# Antibody Fv design against a Bacillota acylphosphatase

Target acylphosphatase: MERRKYLFKGRVQGVGFRFRCFSIANELKLTGFVKNEYDGSVSMEVQGEGMIIERMIEKLYQQPFIEIEQIHYHLLNIKENEKSFEIRY

Starting Fv, numbered sequentially along each chain: VH: QVQLQESGPGLVKPSQTLSLTCSFSGFSSSYNDDAVGWIRQPSGKGLEWLAHIASDDKKYYNPSLKSRLTISKDTSKNQVSLKITSVTAADTAVYFCAHIILDEIYFDYWGQGTLVTVSS VL: DIQMTQSTSSLSASVGDRVTITCRASQSILSMLNWYQQKPGKAVKLLIYYASILESGVPSRFSGSGSGTDYTLTISSLQQEDFATYFCQQGYGSSLTFGQGTKLEIK

The two are predicted to dock like this:
Amino acid sequence: MERRKYLFKGRVQGVGFRFRCFSIANELKLTGFVKNEYDGSVSMEVQGEGMIIERMIEKLYQQPFIEIEQIHYHLLNIKENEKSFEIRY
Amino acid sequence: QVQLQESGPGLVKPSQTLSLTCSFSGFSSSYNDDAVGWIRQPSGKGLEWLAHIASDDKKYYNPSLKSRLTISKDTSKNQVSLKITSVTAADTAVYFCAHIILDEIYFDYWGQGTLVTVSS
Amino acid sequence: DIQMTQSTSSLSASVGDRVTITCRASQSILSMLNWYQQKPGKAVKLLIYYASILESGVPSRFSGSGSGTDYTLTISSLQQEDFATYFCQQGYGSSLTFGQGTKLEIK
Repeated sequence: MERRKYLFKGRVQGVGFRFRCFSIANELKLTGFVKNEYDGSVSMEVQGEGMIIERMIEKLYQQPFIEIEQIHYHLLNIKENEKSFEIRY
Repeated sequence: QVQLQESGPGLVKPSQTLSLTCSFSGFSSSYNDDAVGWIRQPSGKGLEWLAHIASDDKKYYNPSLKSRLTISKDTSKNQVSLKITSVTAADTAVYFCAHIILDEIYFDYWGQGTLVTVSS
Repeated sequence: DIQMTQSTSSLSASVGDRVTITCRASQSILSMLNWYQQKPGKAVKLLIYYASILESGVPSRFSGSGSGTDYTLTISSLQQEDFATYFCQQGYGSSLTFGQGTKLEIK
């Protein structure tokens, strides 16, 4: 069980990226949130088993329209009692 | 309030280029998260997406028709245009323009449609 | 391309009936499925997006459900103004595709 903060750069806004994150994370039973940043990047906090988080990232690379050019993350402390993955605005 | 209206030639001869214009108002984007696109419907048939163009000028085309389609916009006139080259009778349809929410990828507002007939 | 199949092209019903319209995708579309209503002489109207979210101003008798490849639109108590053609559309793939439509007619 770990929590990661991702930053995605590339063609990641206006291409359905946040909804695909939402759908994939809930399918994989991961928790957290995703939001657009003013600089055109997308940030995501995601919590679950590390191998399942990696599966989410693999699925995101396979999505149409989306062009992830840079991906970075660092670990965060676990958030207790988080029950869902949400889109934040 | 979002409004869209299609304008087209009504009648086009085979092998010519069909040109359509969508005039729109009532939307803006702070994240380039919306677009204007074109959908057509042959008489008594289903809907076929053709193309859309985002506020940042990124263009998306139906792959089966891409070689015949050109989408463009004129920001100063709030217009999006579509050209279809080398038309045949199969291109006879009602043509709709629509507003697209790109983050969720759905068509939330549609024009009334304009009929284009391809006939010799 | 992801094919969207509405197995019923025409459906007859009476005012007050519960009506269910189905839509099947040729592959999983992660609930990126939208429903539209088309009436002659009127603009096409979005009813539901992301499988189950009701568009603003759409009556609560409309609802959507489903996941993966199988989706439904339900009208809980049919009204006179609901006789129309209904289309599903997927937003998952690189080519946006629609179902063939289901025409809902007065019995």

All structures and effects on binding described here were predicted by computer, not measured at the bench.

Step 1. Heavy-chain Y31M and D103L together gave a poorer predicted binder than the starting design, which remained the parent. They removed an aromatic ring from CDR-H1 and a negative charge from CDR-H3. Neither design could be placed reliably on the target, so no contacts explained the result.

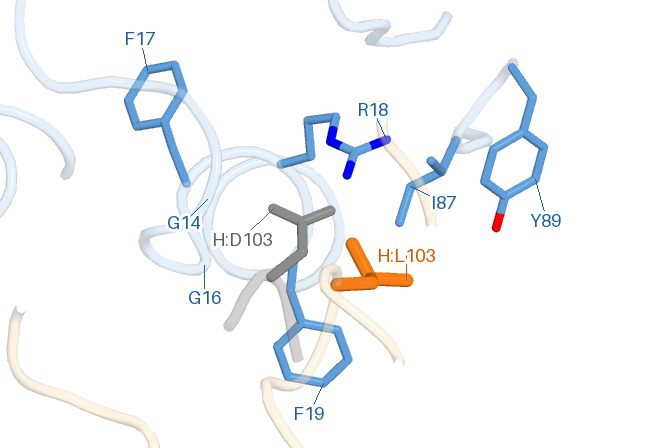
Heavy-chain D103L, with the old side chain gray, the new one orange, and target residues including Gly14, Arg18 and Phe19 blue. These views use one predicted model apiece and draw its polar contacts as dashes; a bond that most other predictions lack is treated as absent in the text.

Step 2. Light-chain Y50D and L96R were predicted to be harmful and were dropped. Both put charges in place of largely hydrophobic side chains, in CDR-L2 and CDR-L3 respectively. The binding geometry remained uncertain.

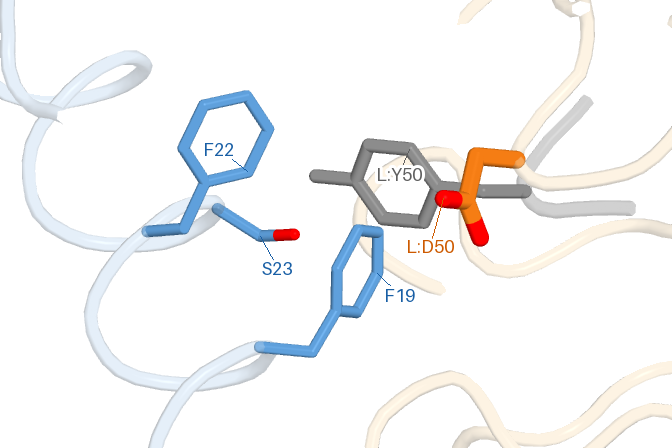
Light-chain Y50D with target Phe19, Phe22 and Ser23.

Step 3. Light-chain L30R was expected to hurt binding, and the parent kept its leucine. A long, positively charged side chain may have suited this CDR-L1 position less well, but there was no dependable interface to check.

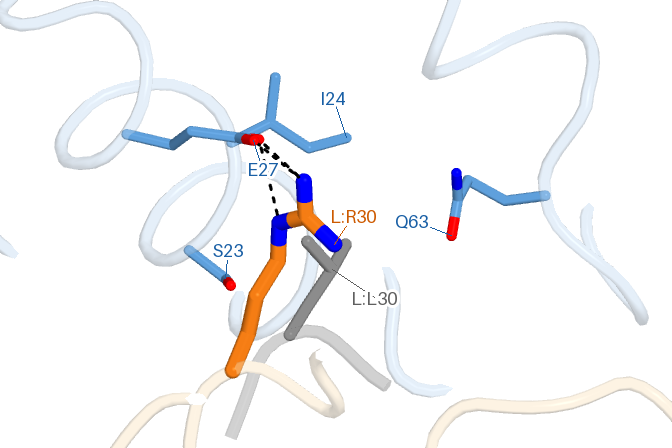
Light-chain L30R with target Ser23, Ile24, Glu27 and Gln63.

Step 4. With light-chain M32Q, the Fv was predicted to bind more weakly. Exchanging this CDR-L1 thioether for a polar amide of similar length left the complex poorly defined, and the change was discarded.

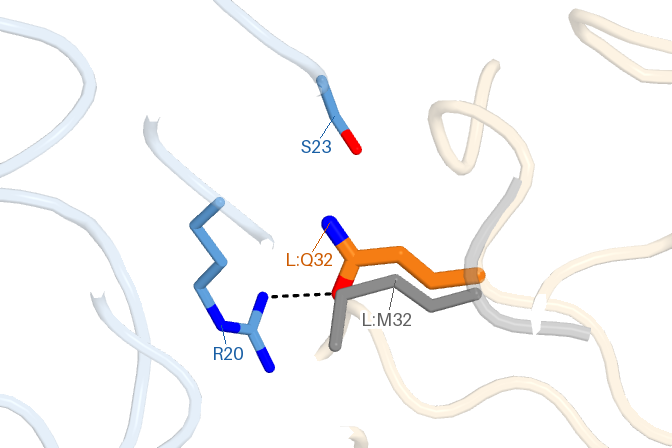
Light-chain M32Q with target Arg20 and Ser23.

Step 5. Heavy-chain Y60V and light-chain Y92E were predicted to destabilize the complex and were not kept. CDR-H2 and CDR-L3 each lost an aromatic ring, but with the Fv's placement still unsettled, the cause could not be traced.

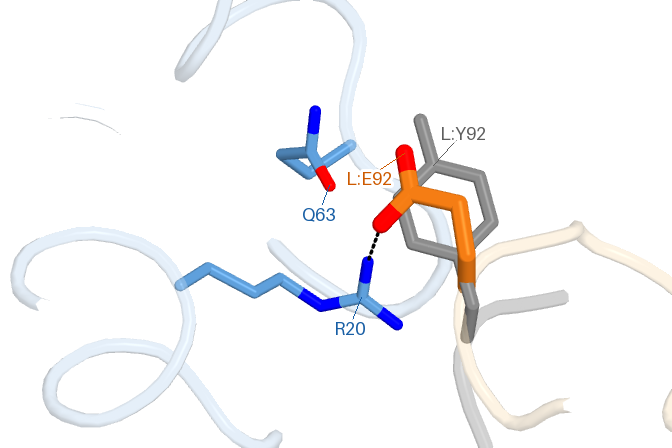
Light-chain Y92E with target Arg20 and Gln63.

Step 6. Heavy-chain D103E and light-chain M32F produced a better predicted binder, which became the parent and was the first with a well-defined interface. Heavy-chain Glu103 lay against target Gly14, hydrogen-bonded to the backbone of Gly16 and formed a salt bridge with Arg18. Light-chain Phe32 rested on target Phe19 and Arg20. Glutamate's extra methylene may have brought its carboxylate within reach of the target loop, while phenylalanine offered a broad, flat packing surface. Neither change could be credited alone.

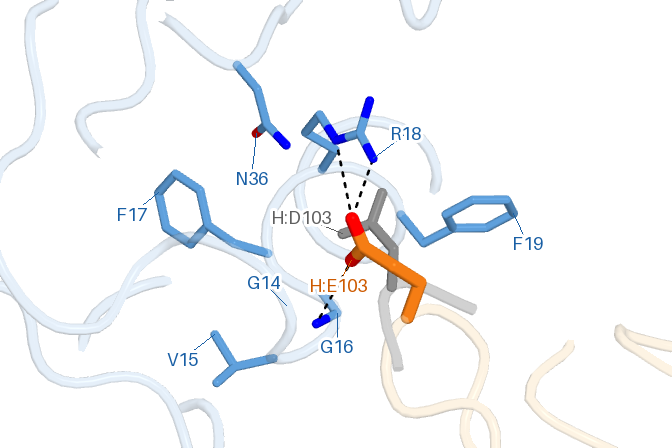
Heavy-chain D103E with target Gly14 through Phe19 and Asn36.

Step 7. Light-chain G91T was predicted to be helpful and was carried forward. Both residues hydrogen-bonded to target Arg20 through their backbone. Light-chain Phe32 gained contact with target Ser23, while light-chain Leu30 lost its packing and hydrogen bond there, and heavy-chain Leu102 lost a backbone hydrogen bond with target Gly16. Threonine added no contact itself, so it may have acted by stiffening CDR-L3.

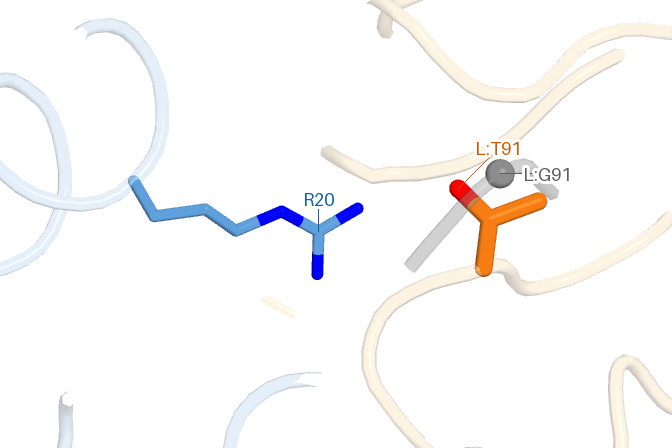
Light-chain G91T with target Arg20.

Step 8. Heavy-chain D34N and L102G were expected to hurt, leaving the parent unchanged. Position 34 made no lasting target contact in either form, and both residues at 102 only grazed target Gly14 through Gly16. Heavy-chain Tyr60 gained a hydrogen bond to the backbone of target Phe65, but heavy-chain Glu103 lost its bond to target Gly16, possibly the more valuable of the two.

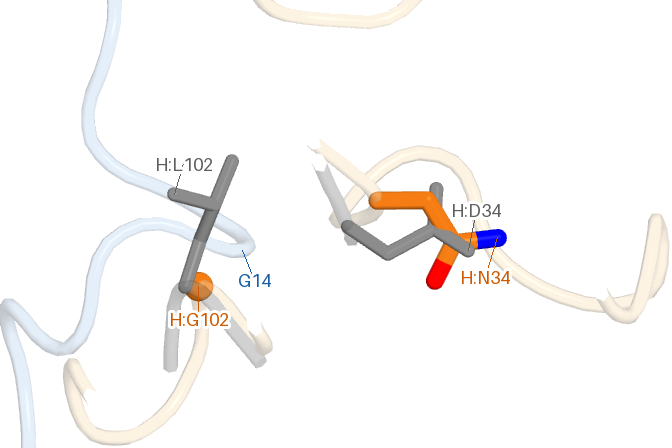
Heavy-chain L102G and D34N with target Gly14.

Step 9. With heavy-chain I100M, L102G and Y106S, the Fv was predicted to bind far more tightly and became the parent. Positions 100 and 106 had no persistent target contact before or after, and 102 still only skimmed the target loop. However, heavy-chain Glu103 gained a backbone-to-backbone hydrogen bond with target Gly14 and packed against Phe19, a contact that heavy-chain Glu104 lost. Light-chain Leu30 returned to target Ser23. A less bulky CDR-H3 may have seated Glu103 better, although L102G had also been part of step 8 and its own contribution was unclear.

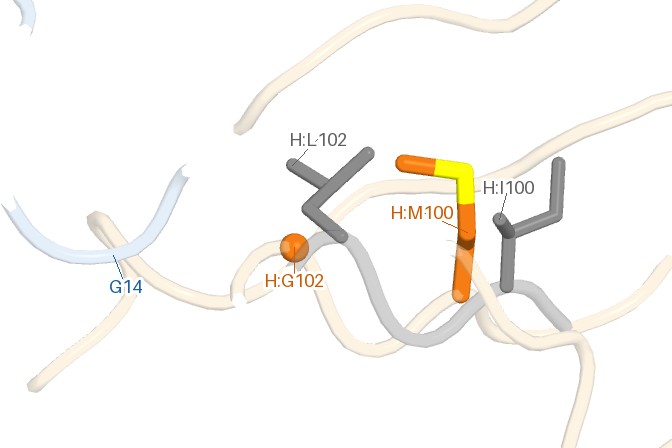
Heavy-chain L102G and I100M with target Gly14.

Step 10. Light-chain L96F was predicted to destabilize the complex greatly and was rejected. Leucine had sat against target Phe65, and phenylalanine reached Pro64 as well. Meanwhile, heavy-chain Glu103 lost packing with target Gly16 and Phe19, as did light-chain Leu30 with target Ser23. The larger, rigid ring may have crowded the site, though the contacts did not clearly account for so large an effect.

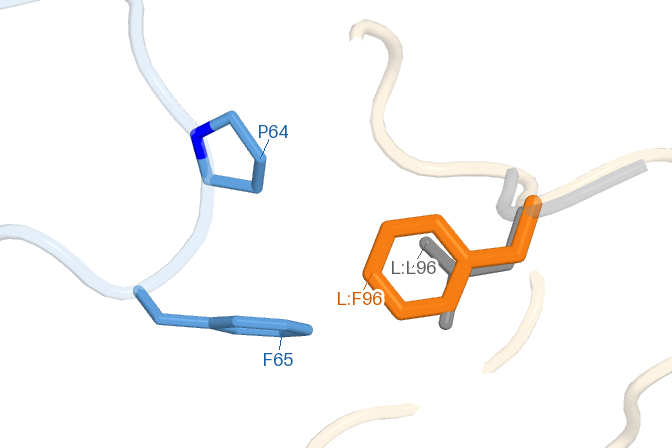
Light-chain L96F with target Pro64 and Phe65.

Step 11. Light-chain L30I, Y92G and S94D made a poorer predicted binder and were set aside. Ile30 retained leucine's contacts with target Ser23 and Glu27 but missed Ile24. Gly92 lacked tyrosine's packing against target Gln63 and its backbone hydrogen bond to Arg20, while position 94 stayed peripheral. Light-chain Thr91 gained a hydrogen bond to target Arg20, but light-chain Tyr50 lost one to target Ser23. Light-chain Phe32 and heavy-chain Glu103 also lost packing with target Phe19 and Gly16 respectively, suggesting a general loosening attributable to no single change.

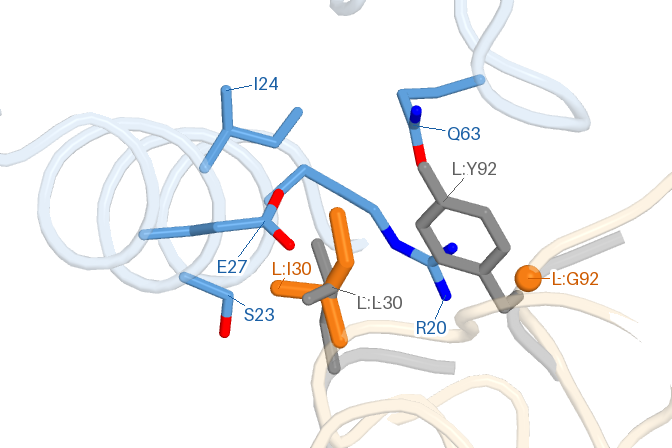
Light-chain L30I and Y92G with target Arg20, Ser23, Ile24, Glu27 and Gln63.

Step 12. Light-chain S94E and L96F were predicted to be very harmful, so the parent stood. Glu94 only brushed target Pro64, and Phe96 met target Phe65 as leucine had. Light-chain Leu30 gained a backbone hydrogen bond to target Ser23 and light-chain Tyr50 reached target Phe22, while heavy-chain Glu103 lost packing with target Gly16. Given step 10, Phe96 was the likelier cause.

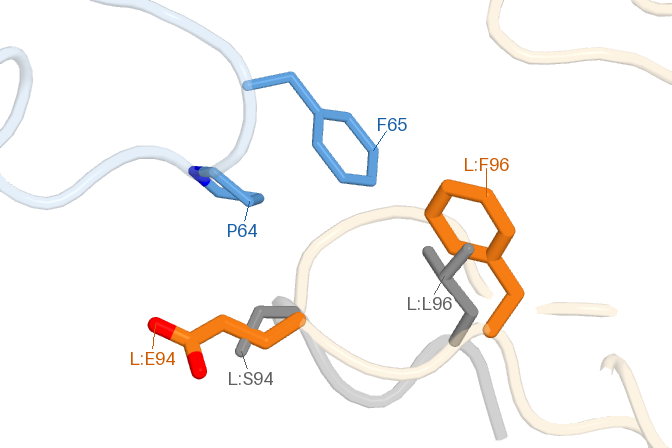
Light-chain L96F and S94E with target Pro64 and Phe65.

Step 13. The variant with heavy-chain E103L and light-chain S94I was predicted to bind far more weakly and was discarded. Glu103 had hydrogen-bonded to the backbone of target Gly14, Val15 and Gly16, packed against Phe19 and paired with Arg18. Leucine, with no charge or side-chain acceptor, scarcely reached the loop. Light-chain position 94 remained marginal, and heavy-chain Tyr60 gained packing with target Arg11. Losing the carboxylate probably dominated, although the two changes were not separated.

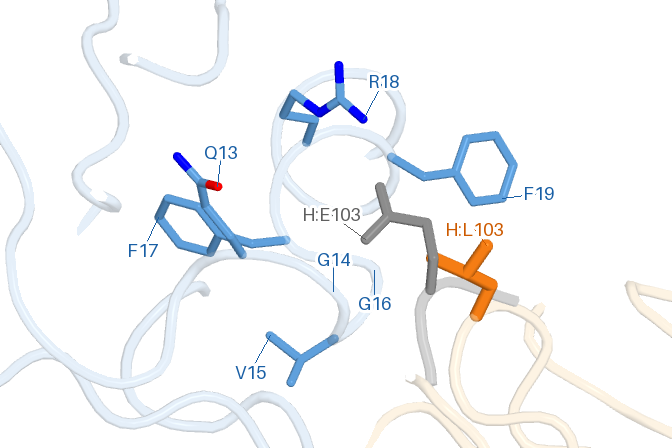
Heavy-chain E103L with target Gln13 through Phe19.

Step 14. Heavy-chain A54D was expected to hurt binding and was not retained. Alanine had made only glancing contact with target Arg11, whereas aspartate formed a salt bridge with it, and heavy-chain Glu103 lost packing with target Phe19. The new ion pair may not have repaid the cost of desolvating another carboxylate in an already aspartate-rich CDR-H2.

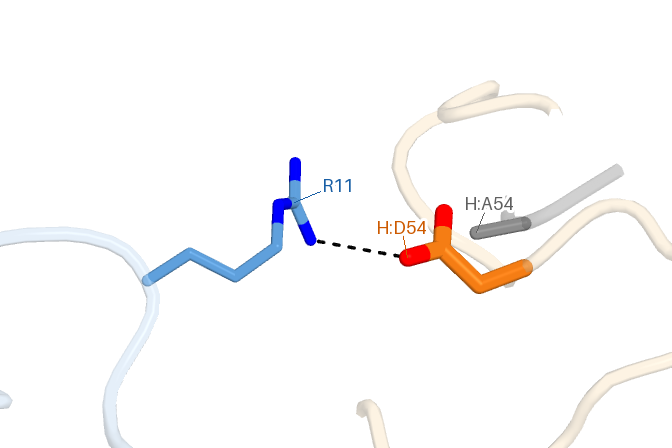
Heavy-chain A54D with target Arg11.

Step 15. Light-chain S94E alone gave a poorer predicted binder, so serine stayed. Both residues sat at the fringe of target Pro64 and Phe65, and light-chain Leu30 lost contact with target Ser23. Every variant with a larger residue at 94 had fared worse, hinting at a preference for small size, though the direct contacts explained little.

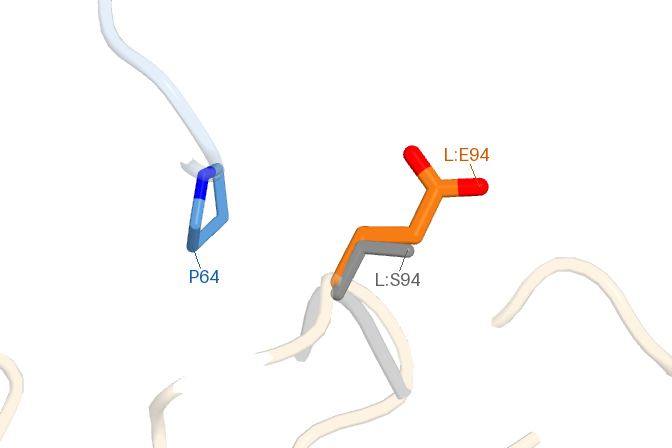
Light-chain S94E with target Pro64.

Step 16. Heavy-chain D33G was predicted to stabilize the complex and was kept. Aspartate had hardly touched target Gly14, while glycine formed a backbone-to-backbone hydrogen bond with it, perhaps because CDR-H1 could approach more closely without the side chain. Heavy-chain Tyr60 gained packing with target Arg11. Heavy-chain Glu103 and light-chain Leu30 lost the same contacts as in step 10, suggesting that those losses alone had not caused that setback.

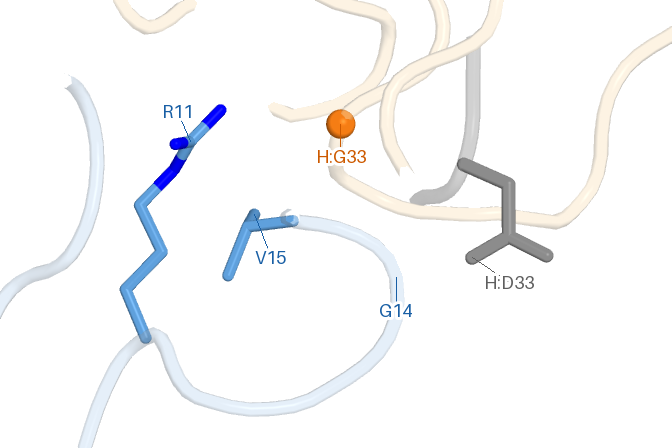
Heavy-chain D33G with target Arg11, Gly14 and Val15.

The step 16 design was the best overall, a far better predicted binder than the start, with a confidently modelled interface. It carried heavy-chain D33G, I100M, L102G, D103E and Y106S, and light-chain M32F and G91T.

Final sequence: VH: QVQLQESGPGLVKPSQTLSLTCSFSGFSSSYNGDAVGWIRQPSGKGLEWLAHIASDDKKYYNPSLKSRLTISKDTSKNQVSLKITSVTAADTAVYFCAHMIGEEISFDYWGQGTLVTVSS VL: DIQMTQSTSSLSASVGDRVTITCRASQSILSFLNWYQQKPGKAVKLLIYYASILESGVPSRFSGSGSGTDYTLTISSLQQEDFATYFCQQTYGSSLTFGQGTKLEIK

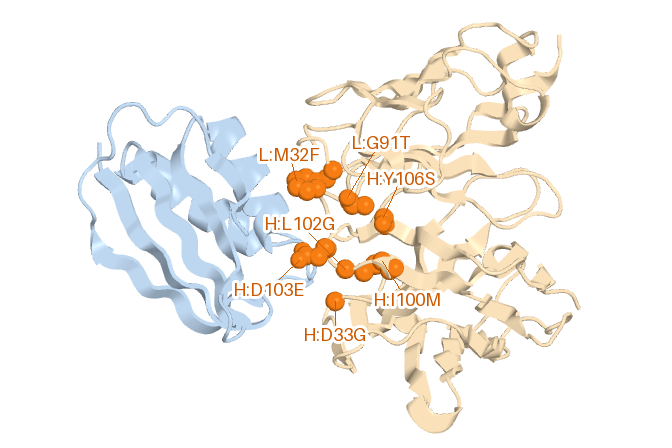
The final complex, with the target pale blue, the binder pale orange and side chains differing from the start as orange spheres.

The predictions favored a glutamate at heavy-chain 103 to engage target Arg18 and the Gly14 to Gly16 backbone, with glycine at heavy-chain 33 bonding to the same loop. Heavy-chain Met100, Gly102 and Ser106 were favored as a group, apparently for indirect support. Target Phe65 was held by aromatic and aliphatic side chains: heavy-chain His52, Tyr60 and Ile105, and light-chain Leu96. Heavy-chain Asp56 and Lys58 supplied complementary charges for target Arg11 and Glu67, both of which also hydrogen-bonded to heavy-chain Tyr60, though these binder positions were not tested individually. The target helix from Phe19 to Glu27 was covered by aromatic light-chain Phe32 and Tyr50, aliphatic Leu30 and the backbone of Thr91.

The predictions weighed most heavily against phenylalanine at light-chain 96 and the variant that replaced heavy-chain Glu103 with leucine. They also disfavored aspartate at heavy-chain 54, despite its salt bridge, and variants that enlarged light-chain 94 or put charged or amide side chains at the helix-facing light-chain positions 30, 32 and 50.